Shaping a nanobody against a But2 domain protein

The starting design was a 126-residue nanobody that sat with its CDR2 and CDR3 loops across the strands and neighbouring loops of its target, the ubiquitin 3 binding protein But2 C-terminal domain-containing protein from Teratosphaeriaceae. All structures and outcomes here were computed, so experiments might show something different.

The target sequence: MHASTALVALGLAGLSAAAPYGEQPTGSWKGGNGAQIVSYLTKFDNVEAGLVGGLELYFNLNALDVGNGLAGVKPQSAPNVVAFDAIATATEGEPSILADFDGSTVDSFNLQSFYFGCVVANAETAASVPVDCSITITGYRNGEEVASQDADFTTGSLLTLVANMDKVTLSSDFSNVDKVTFAIDGALDSTLDAALFDNFAYDVTLKQGYSSFKA

The starting nanobody: QVQLVESGGGLVQAGGSLRLSCAVSGRTDGKYDAGWFRQAPGKEREFVATIVLILGLTLYADSVKGRFTISRDTAKNMVFLQMNSLKIEDTALYYCAVILKLSLTPTDDEDEFDYWGQGTQVTVSS

Predicted complex (target, then binder):
């Protein structure tokens, strides 16, 4: 007996109500092999840290509310972002996006784009400000690296106290991956830096026999 | 559900030190911001210190700056308050509290804290 709840997925019209955390698919179609492909734009609204497995992917990143305007980087979609720093990496493992987790219905995903920025802590003010940084994005399939891309974030001015995020568009090598990892490159004081991310756009390919609207 | 259990309170002479511990259990996966508050008899509960998970920024009440240090051991799911140079006016019931919705900036607003411990008594004698 299937315990699955069927969703109505009809072309470019987004599906309703089945996305956990308030996220909704932006589209759905059948691939050339008949497997369902579902598109998402994840804004992390109403997502608690550690509870992101229902977005079809698992995000090993920390959800933060930065909508009060006191972070050095504005969210691309207010109020929530996801983030990591060196301490979180040491205790929670690699910052990553996973298709292969317990209970997953996903075979693979195509990571298309996201927004990001970096901040540095100022202990004197108990606040953060934007800082230039570079990140390395690495894609995997079945444990093997299949994609790698660097991205830079620049604040535009030494006096910038709040910056907009920069958009990263991923190369086509980030197709049919089952894991993507993130790392901050060579920051001067990496223990005080954090990378913040928002608005991931991706397609997931569901495993054969699975559907976001399966009856 | 999240449960917090404080320990390490007791009687100490003025000028002495104590270290408070807070064991955090339940379904947090280590993902919380944490703080300490205190309540002296006949007084309102007041902020002592907060530490955030990401970037580890801290905020202290003016009355404890330079004497108290908040810290955490995320792997052991523990939060600490090191209290040095204790004064008679530090006598209070000390509470550990956590926020599940993470932020980059530590807060002194007790209304933002989701879960609270039962408290541990600190008594500073002359």
């Amino acid at each position: 007996m299937h315990a699955s709840t069927a969703l109505v997925a009809l072309g470019l019209a987004g599906l309703s109500a089945a996305a956990p955390y308030g996220e909704q698919p932006t589209g759905s179609w059948k691939g050339g092999n008949g497997a369902q492909i579902v598109s998402y734009l994840t804004k992390f609204d109403n997502v608690e840290a550690g509870l992101v497995g229902g977005l079809e992917l698992y995000f090993n990143l920390n959800a933060l509310d930065v909508g009060n305007g006191l972070a050095g980087v504005k969210p691309q979609s207010a109020p929530n972002v996801v983030a990591f720093d060196a301490i979180a990496t040491a205790t929670e493992g690699e910052p990553s996006i996973l298709a292969d987790f317990d209970g997953s219905t996903v075979d693979s995903f195509n990571l298309q784009s996201f927004y990001f920025g970096c901040v540095v802590a100022n202990a004197e003010t108990a606040a953060s400000v934007p800082v230039d940084c570079s990140i390395t994005i690495t894609g995997y399939r079945n444990g093997e690296e299949v994609a790698s891309q660097d991205a830079d974030f620049t604040t535009g001015s030494l006096l910038t106290l709040v910056a907009n995020m920069d958009k990263v568009t991923l190369s086509s090598d980030f197709s049919n991956v089952d894991k993507v990892t993130f790392a901050i490159d060579g920051a001067l004081d990496s223990t005080l830096d954090a990378a913040l991310f928002d608005n991931f756009a991706y397609d997931v390919t569901l495993k054969q026999g699975y559907s976001s609207f399966k009856a | 559900q999240v449960q917090l259990v404080e320990s390490g309170g007791g009687l100490v002479q003025a000028g002495g030190s104590l270290r408070l511990s807070c064991a955090v259990s339940g379904r947090t996966d280590g993902k919380y911001d944490a703080g300490w508050f205190r309540q002296a008899p006949g007084k309102e509960r007041e902020f002592v210190a907060t530490i955030v998970l990401i970037l580890g920024l801290t905020l202290y009440a003016d009355s404890v700056k330079g004497r108290f240090t908040i810290s955490r051991d995320t792997a052991k799911n523990m939060v600490f308050l090191q209290m040095n140079s204790l004064k008679i006016e530090d006598t209070a019931l000390y509470y550990c509290a956590v926020i599940l919705k993470l932020s980059l900036t530590p807060t002194d607003d007790e209304d933002e804290f989701d879960y609270w411990g039962q408290g541990t008594q600190v008594t500073v004698s002359s």

I number residues sequentially along each chain. In CDR2, binder Ile54 lay against target Asn62, Leu64 and Asp85, while binder Leu55 made a backbone hydrogen bond to that aspartate and nestled among target Ala121, Leu192, Asp193 and Ala194. In CDR3, Lys101 formed a salt bridge with target Asp65, Leu102 paired with its backbone, and Leu104 covered a hydrophobic patch. In CDR1, Lys31 rested on target Gly50 and Glu92. Each trial made replacements in the best design so far, which I call the parent sequence.

1. Replacing binder Ile54 with Thr, Leu55 with Met and Leu57 with Phe was predicted to render the nanobody far less potent at binding. The original side chains had formed a hydrophobic row, with Leu57 against target Ala121, Ala126 and Ala127. The variant could not be placed reliably on the target, so there were no new contacts to explain the loss, and the parent sequence stayed.

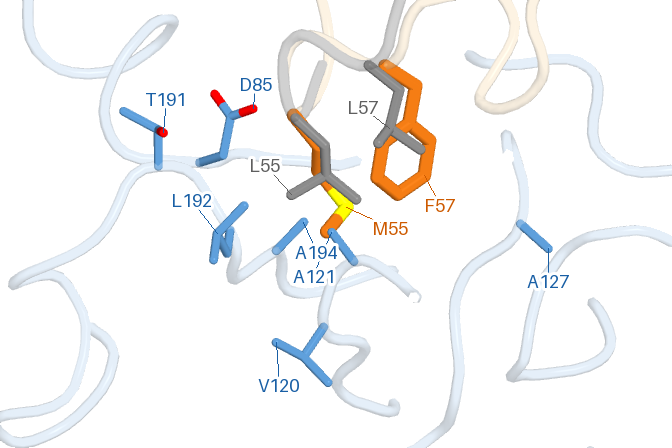
Leu55 to Met and Leu57 to Phe, with old side chains gray, new ones orange, and target residues including Asp85, Ala121 and Leu192 blue. In every panel, a dashed line is a polar contact in that particular model; only those that persist from model to model count as bonds in the text.

2. The variant with binder Lys31 to Arg and Ile99 to Lys gained predicted affinity and became the parent sequence. Where lysine had merely rested on the target, Arg31 formed a salt bridge with target Glu92 and hydrogen bonds to Asn60 and Asn62. Arginine's broad guanidinium group can serve several partners at once. Position 99 had no lasting target contact before or after, so I suspect the arginine mattered more, although this trial did not separate the two.

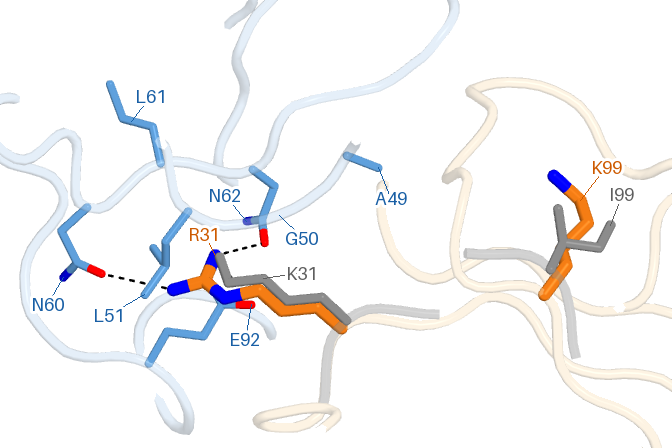
Lys31 to Arg and Ile99 to Lys, shown with target Asn60, Asn62 and Glu92.

3. My reading of the prediction was that binder Leu57 to Ile strengthened binding, and it was carried forward. Isoleucine kept target Ala121 and Ala126 but let go of Ala127, while binder Leu55 traded target Ala121 for Leu192. Branching closer to the backbone may have seated the loop better on this alanine-rich surface.

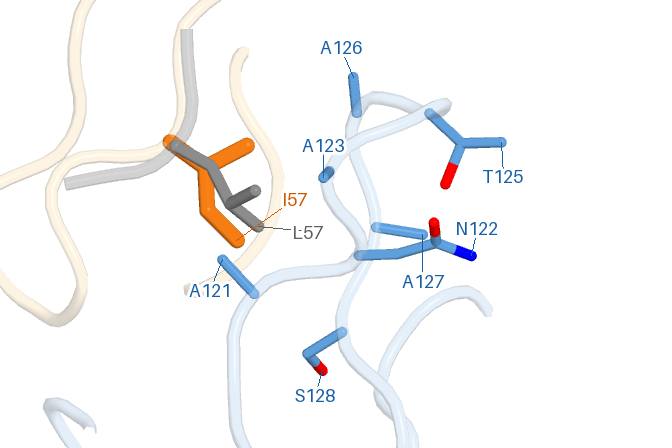
Leu57 to Ile, beside target Ala121, Ala126 and Ala127.

4. Once binder Asp29 to Gly and Leu53 to Pro were introduced, binding was expected to fall sharply, and neither was kept. Both original residues had only grazed the target, yet binder Arg31 now lost its hydrogen bond to target Asn60, and Leu55 slipped from target Leu192 back to Ala121. Glycine loosens a backbone and proline constrains it, so either might have disturbed the loops presenting those side chains.

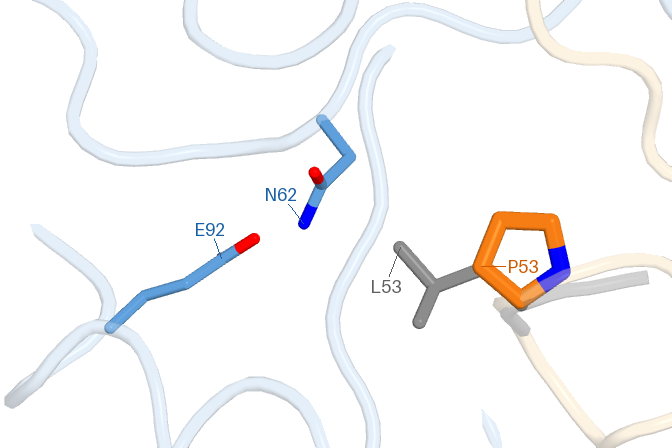
Leu53 to Pro, with target Asn62 and Glu92.

5. For binder Arg31 to Val, Ile54 to Leu and Leu55 to Thr, the expectation was much weaker binding, so the parent sequence stood. No dependable bound arrangement emerged. Valine could not have reproduced arginine's polar bonds, and threonine offered less hydrophobic surface to target Val119, Val120 and Leu192, but I could not assign the loss to any one replacement.

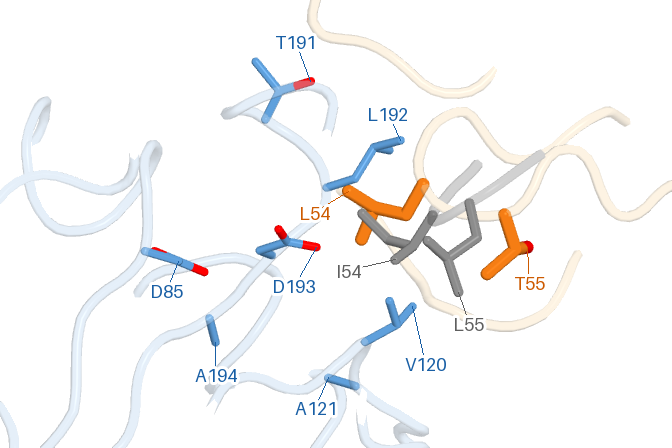
Leu55 to Thr and Ile54 to Leu, with target Asp85, Val120 and Leu192.

6. Binder Leu102 to Phe rendered the modelled nanobody a far poorer binder and was dropped. The ring still lay on target Asn62 and Leu64 and also reached Gly50, but the backbone hydrogen bond with target Asp65 disappeared, as did the salt bridge from binder Lys101. I inferred that accommodating the ring disturbed this stretch of CDR3, at a cost that a new hydrogen bond from binder Thr105 to target Asn68 did not repay.

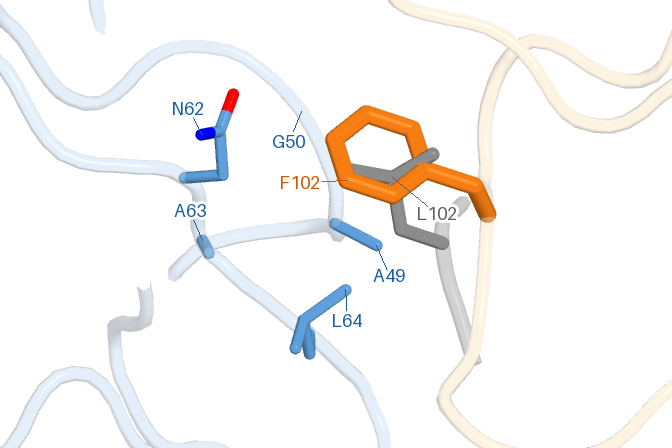
Leu102 to Phe, near target Gly50, Asn62 and Leu64.

7. The variant with binder Ile57 to Trp and Leu104 to Met was predicted to lose a great deal of affinity, and was set aside. Methionine retained leucine's target partners, Leu64, Val66 and Ala71, and tryptophan added target Ala127. However, binder Leu55 came away from target Val119 and Val120, and binder Pro106 from target Ala126. The bulky indole may have displaced its neighbours, though the methionine could also have contributed.

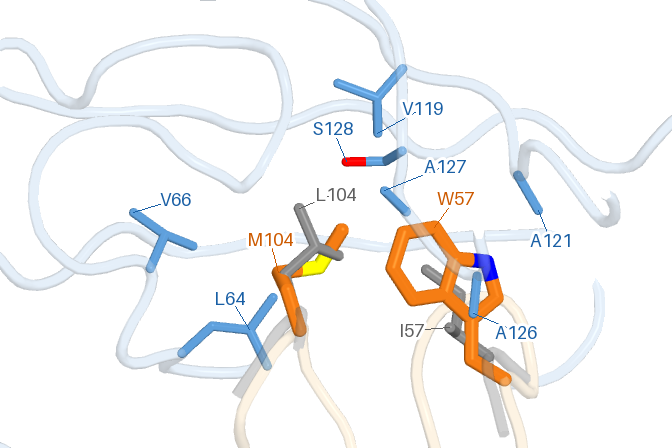
Leu104 to Met and Ile57 to Trp, with target Leu64, Val66, Ala121 and Ala126.

8. My guess from the modelling was that binder Leu55 to Val with Thr58 to Asp greatly weakened binding, and neither went forward. Valine preserved the backbone hydrogen bond to target Asp85 and touched Ala121 and Leu192, but no longer reached Val119, Val120, Asp193 or Ala194. Binder Asp58 lost threonine's faint contact with target Ala126. An underfilled pocket seemed the likelier cause, although the added charge was not tested alone.

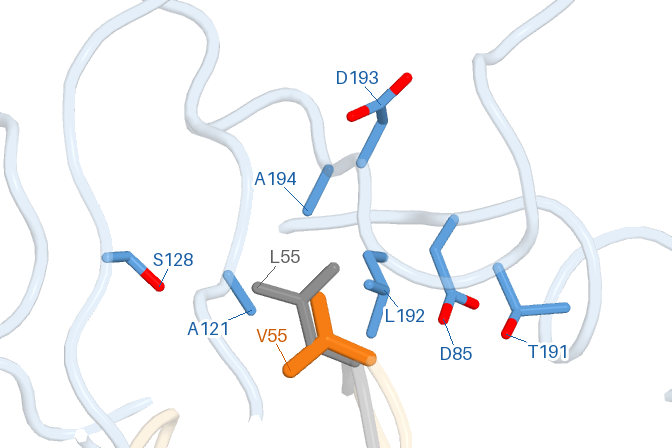
Leu55 to Val, among target Asp85, Ala121, Leu192 and Ala194.

9. With binder Thr58 to Lys in place, binding was expected to stay about level, and the parent sequence was retained. Both side chains only brushed target Ala126. This position apparently lay at the rim of the interface, where a long, charged residue could remain in solvent.

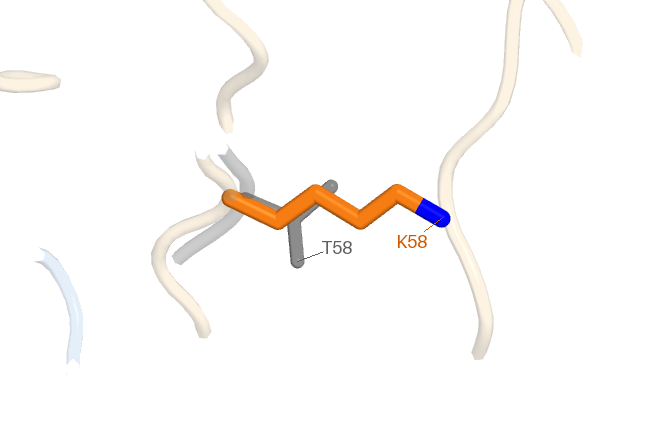
Thr58 to Lys, with no target residue near enough to draw.

10. For binder Leu102 to Tyr, predicted binding was far weaker than that of the parent sequence, which stayed. Tyrosine kept the backbone pairing with target Asp65, reached Ala49 and Gly50, and added hydrogen bonds to Asn62 and the Gly50 backbone. Yet binder Lys101 again lost its salt bridge, and Leu55 lost target Leu192. Both aromatic replacements at 102 had thus broken the same charge pair, which suggested that it mattered more than the added contacts.

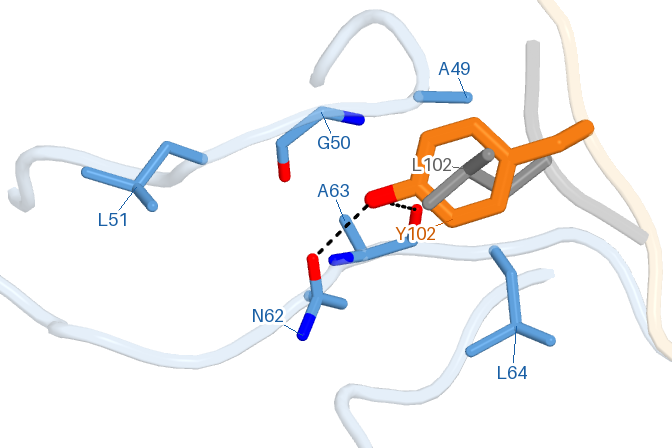
Leu102 to Tyr, beside target Ala49, Gly50, Asn62 and Leu64.

11. Binder Leu100 to Tyr left the nanobody about equally potent at binding in the prediction, and was not adopted. Leucine had skimmed target Ala49 and Gly50, and tyrosine skimmed only Ala49. Binder Thr105 gained a hydrogen bond to target Asn68 without evident benefit. The ring was probably tolerated because it remained peripheral.

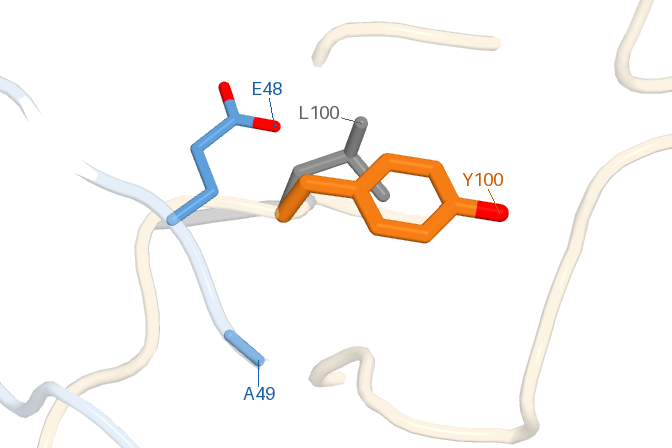
Leu100 to Tyr, with target Glu48 and Ala49.

12. The variant with binder Leu55 to Phe and Leu104 to Tyr suffered a large loss of computed affinity and was discarded. Both leucines had occupied hydrophobic sites, the first around target Val119 and Leu192, the second on target Leu64, Val66 and Ala71. Rigid rings may have been too large for one or both, but without a trustworthy model of the complex this remained conjecture.

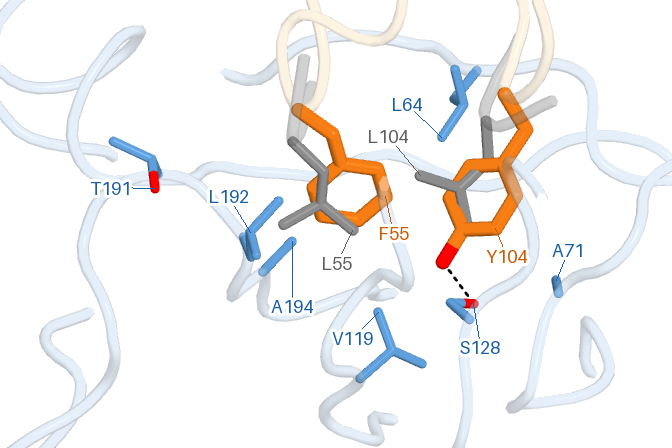
Leu55 to Phe and Leu104 to Tyr, with target Leu64, Ala71, Val119 and Leu192.

13. I took from the prediction that binder Leu100 to Gln, Leu102 to Met and Ser103 to Asp together strengthened binding, and all three entered the parent sequence. Flexible Met102 kept leucine's contacts with target Asn62 and Leu64 and its backbone pairing with Asp65, and the binder's Lys101 salt bridge survived. Asp103 exchanged serine's hydrogen bond to the target Asp65 backbone for one to Asn68. Gln100 made no persistent contact, and binder Leu104 lost target Val66. The new hydrogen bond or a more adaptable fit at 102 might have helped, but neither was isolated.

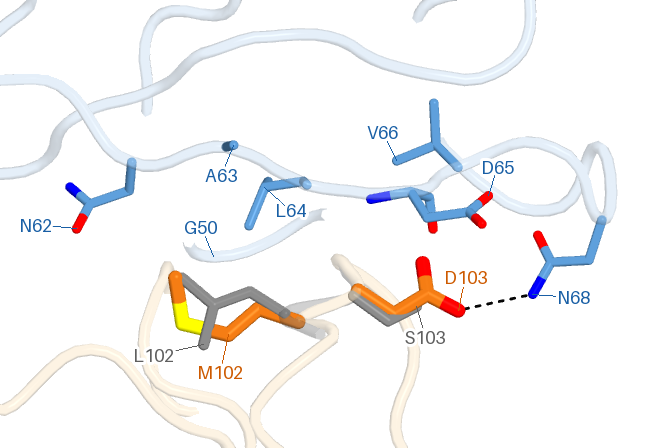
Leu102 to Met and Ser103 to Asp, with target Asn62, Leu64, Asp65 and Asn68.

14. Once binder Leu53 to Val and Ile57 to Phe were made, binding was expected to drop steeply, and both were left behind. Position 53 remained marginal, while the ring added target Asn122 and Ala127. Elsewhere, binder Leu104 regained target Val66, but Leu55 lost target Val120, Leu59 lost target Ala126, and Asp103 lost its bond to target Asn68. As with tryptophan, bulk at 57 may have unsettled other contacts, though no aromatic residue was tried there alone.

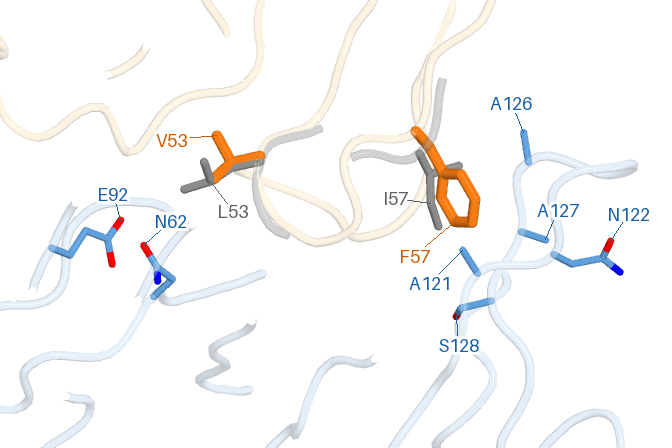
Ile57 to Phe and Leu53 to Val, with target Asn62, Ala121, Asn122 and Ala126.

15. For binder Ile54 to Val, the expectation was weaker binding, so isoleucine stayed. Valine still met target Asn62, Leu64 and Asp85 but fell short of Ala83 and Phe84. With no other contacts changed, isoleucine's one extra carbon appeared to supply useful reach across the target's strands.

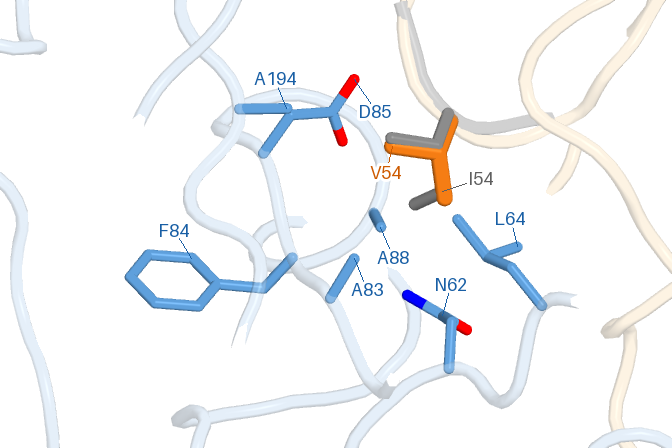
Ile54 to Val, near target Leu64, Ala83, Phe84 and Asp85.

16. Binder Leu55 to Ala was predicted to render the nanobody far less potent at binding, and leucine was retained. The backbone hydrogen bond to target Asp85 persisted, but contact with Val119, Val120, Leu192, Asp193 and Ala194 vanished, and binder Ile54 also drew away from target Asp85. This single replacement argued that the backbone bond was not enough without a side chain filling the pocket.

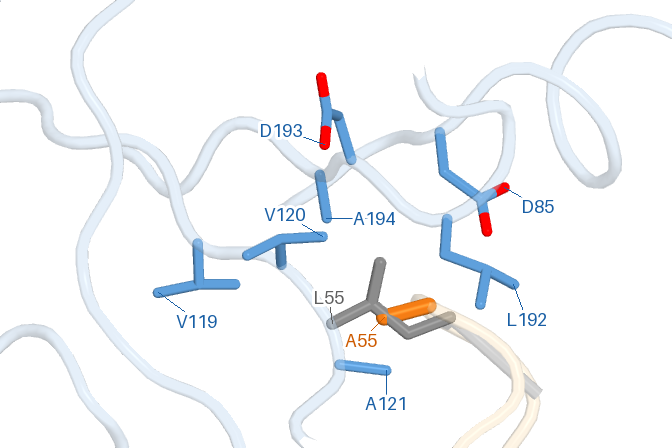
Leu55 to Ala, with target Asp85, Val119, Val120 and Leu192.

17. The variant with binder Arg31 to Ser lost predicted affinity, and arginine remained. Serine hydrogen-bonded to target Asn62 and Glu92, but gave up the bond to Asn60, the salt bridge and the close packing. That pointed to a role for arginine's length and charge beyond simple polarity.

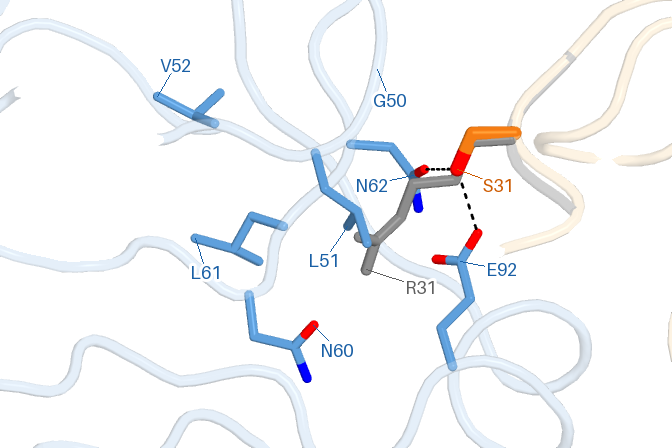
Arg31 to Ser, beside target Asn60, Asn62 and Glu92.

The best design overall came from trial 13 and carried Lys31 to Arg, Leu57 to Ile, Ile99 to Lys, Leu100 to Gln, Leu102 to Met and Ser103 to Asp. Its interface was modelled with confidence, and its predicted binding was far better than the starting design's.

The final sequence: QVQLVESGGGLVQAGGSLRLSCAVSGRTDGRYDAGWFRQAPGKEREFVATIVLILGITLYADSVKGRFTISRDTAKNMVFLQMNSLKIEDTALYYCAVKQKMDLTPTDDEDEFDYWGQGTQVTVSS

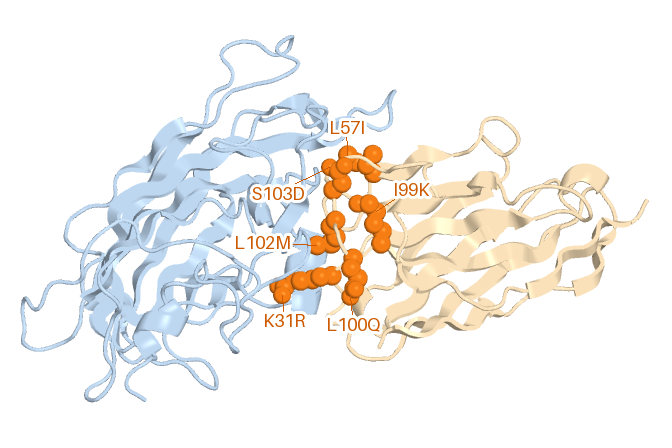
The whole final complex, with the target pale blue, the binder pale orange, and side chains that differ from the start as orange spheres.

So what did this target want from a binder? The predictions favored a closely fitted aliphatic core in CDR2: Ile54 reaching target Ala83 and Phe84, Leu55 filling the pocket by target Val119 and Leu192, and Ile57 on the alanine-rich surface. In CDR3 they favored a nonaromatic hydrophobic residue, methionine or leucine, at 102, with Leu104 retained against target Leu64 and Ala71. Around that core they favored polar anchors: Arg31 for target Asn60, Asn62 and Glu92, Lys101 for target Asp65, and possibly Asp103 for target Asn68. Binder positions 58 and 100 tolerated some change. The predictions argued against shortening 31, 54 or 55 and against rings at 102. Less certainly, because those replacements came in combinations, they also disfavored rings at 55, 57 or 104, glycine at 29 and proline at 53.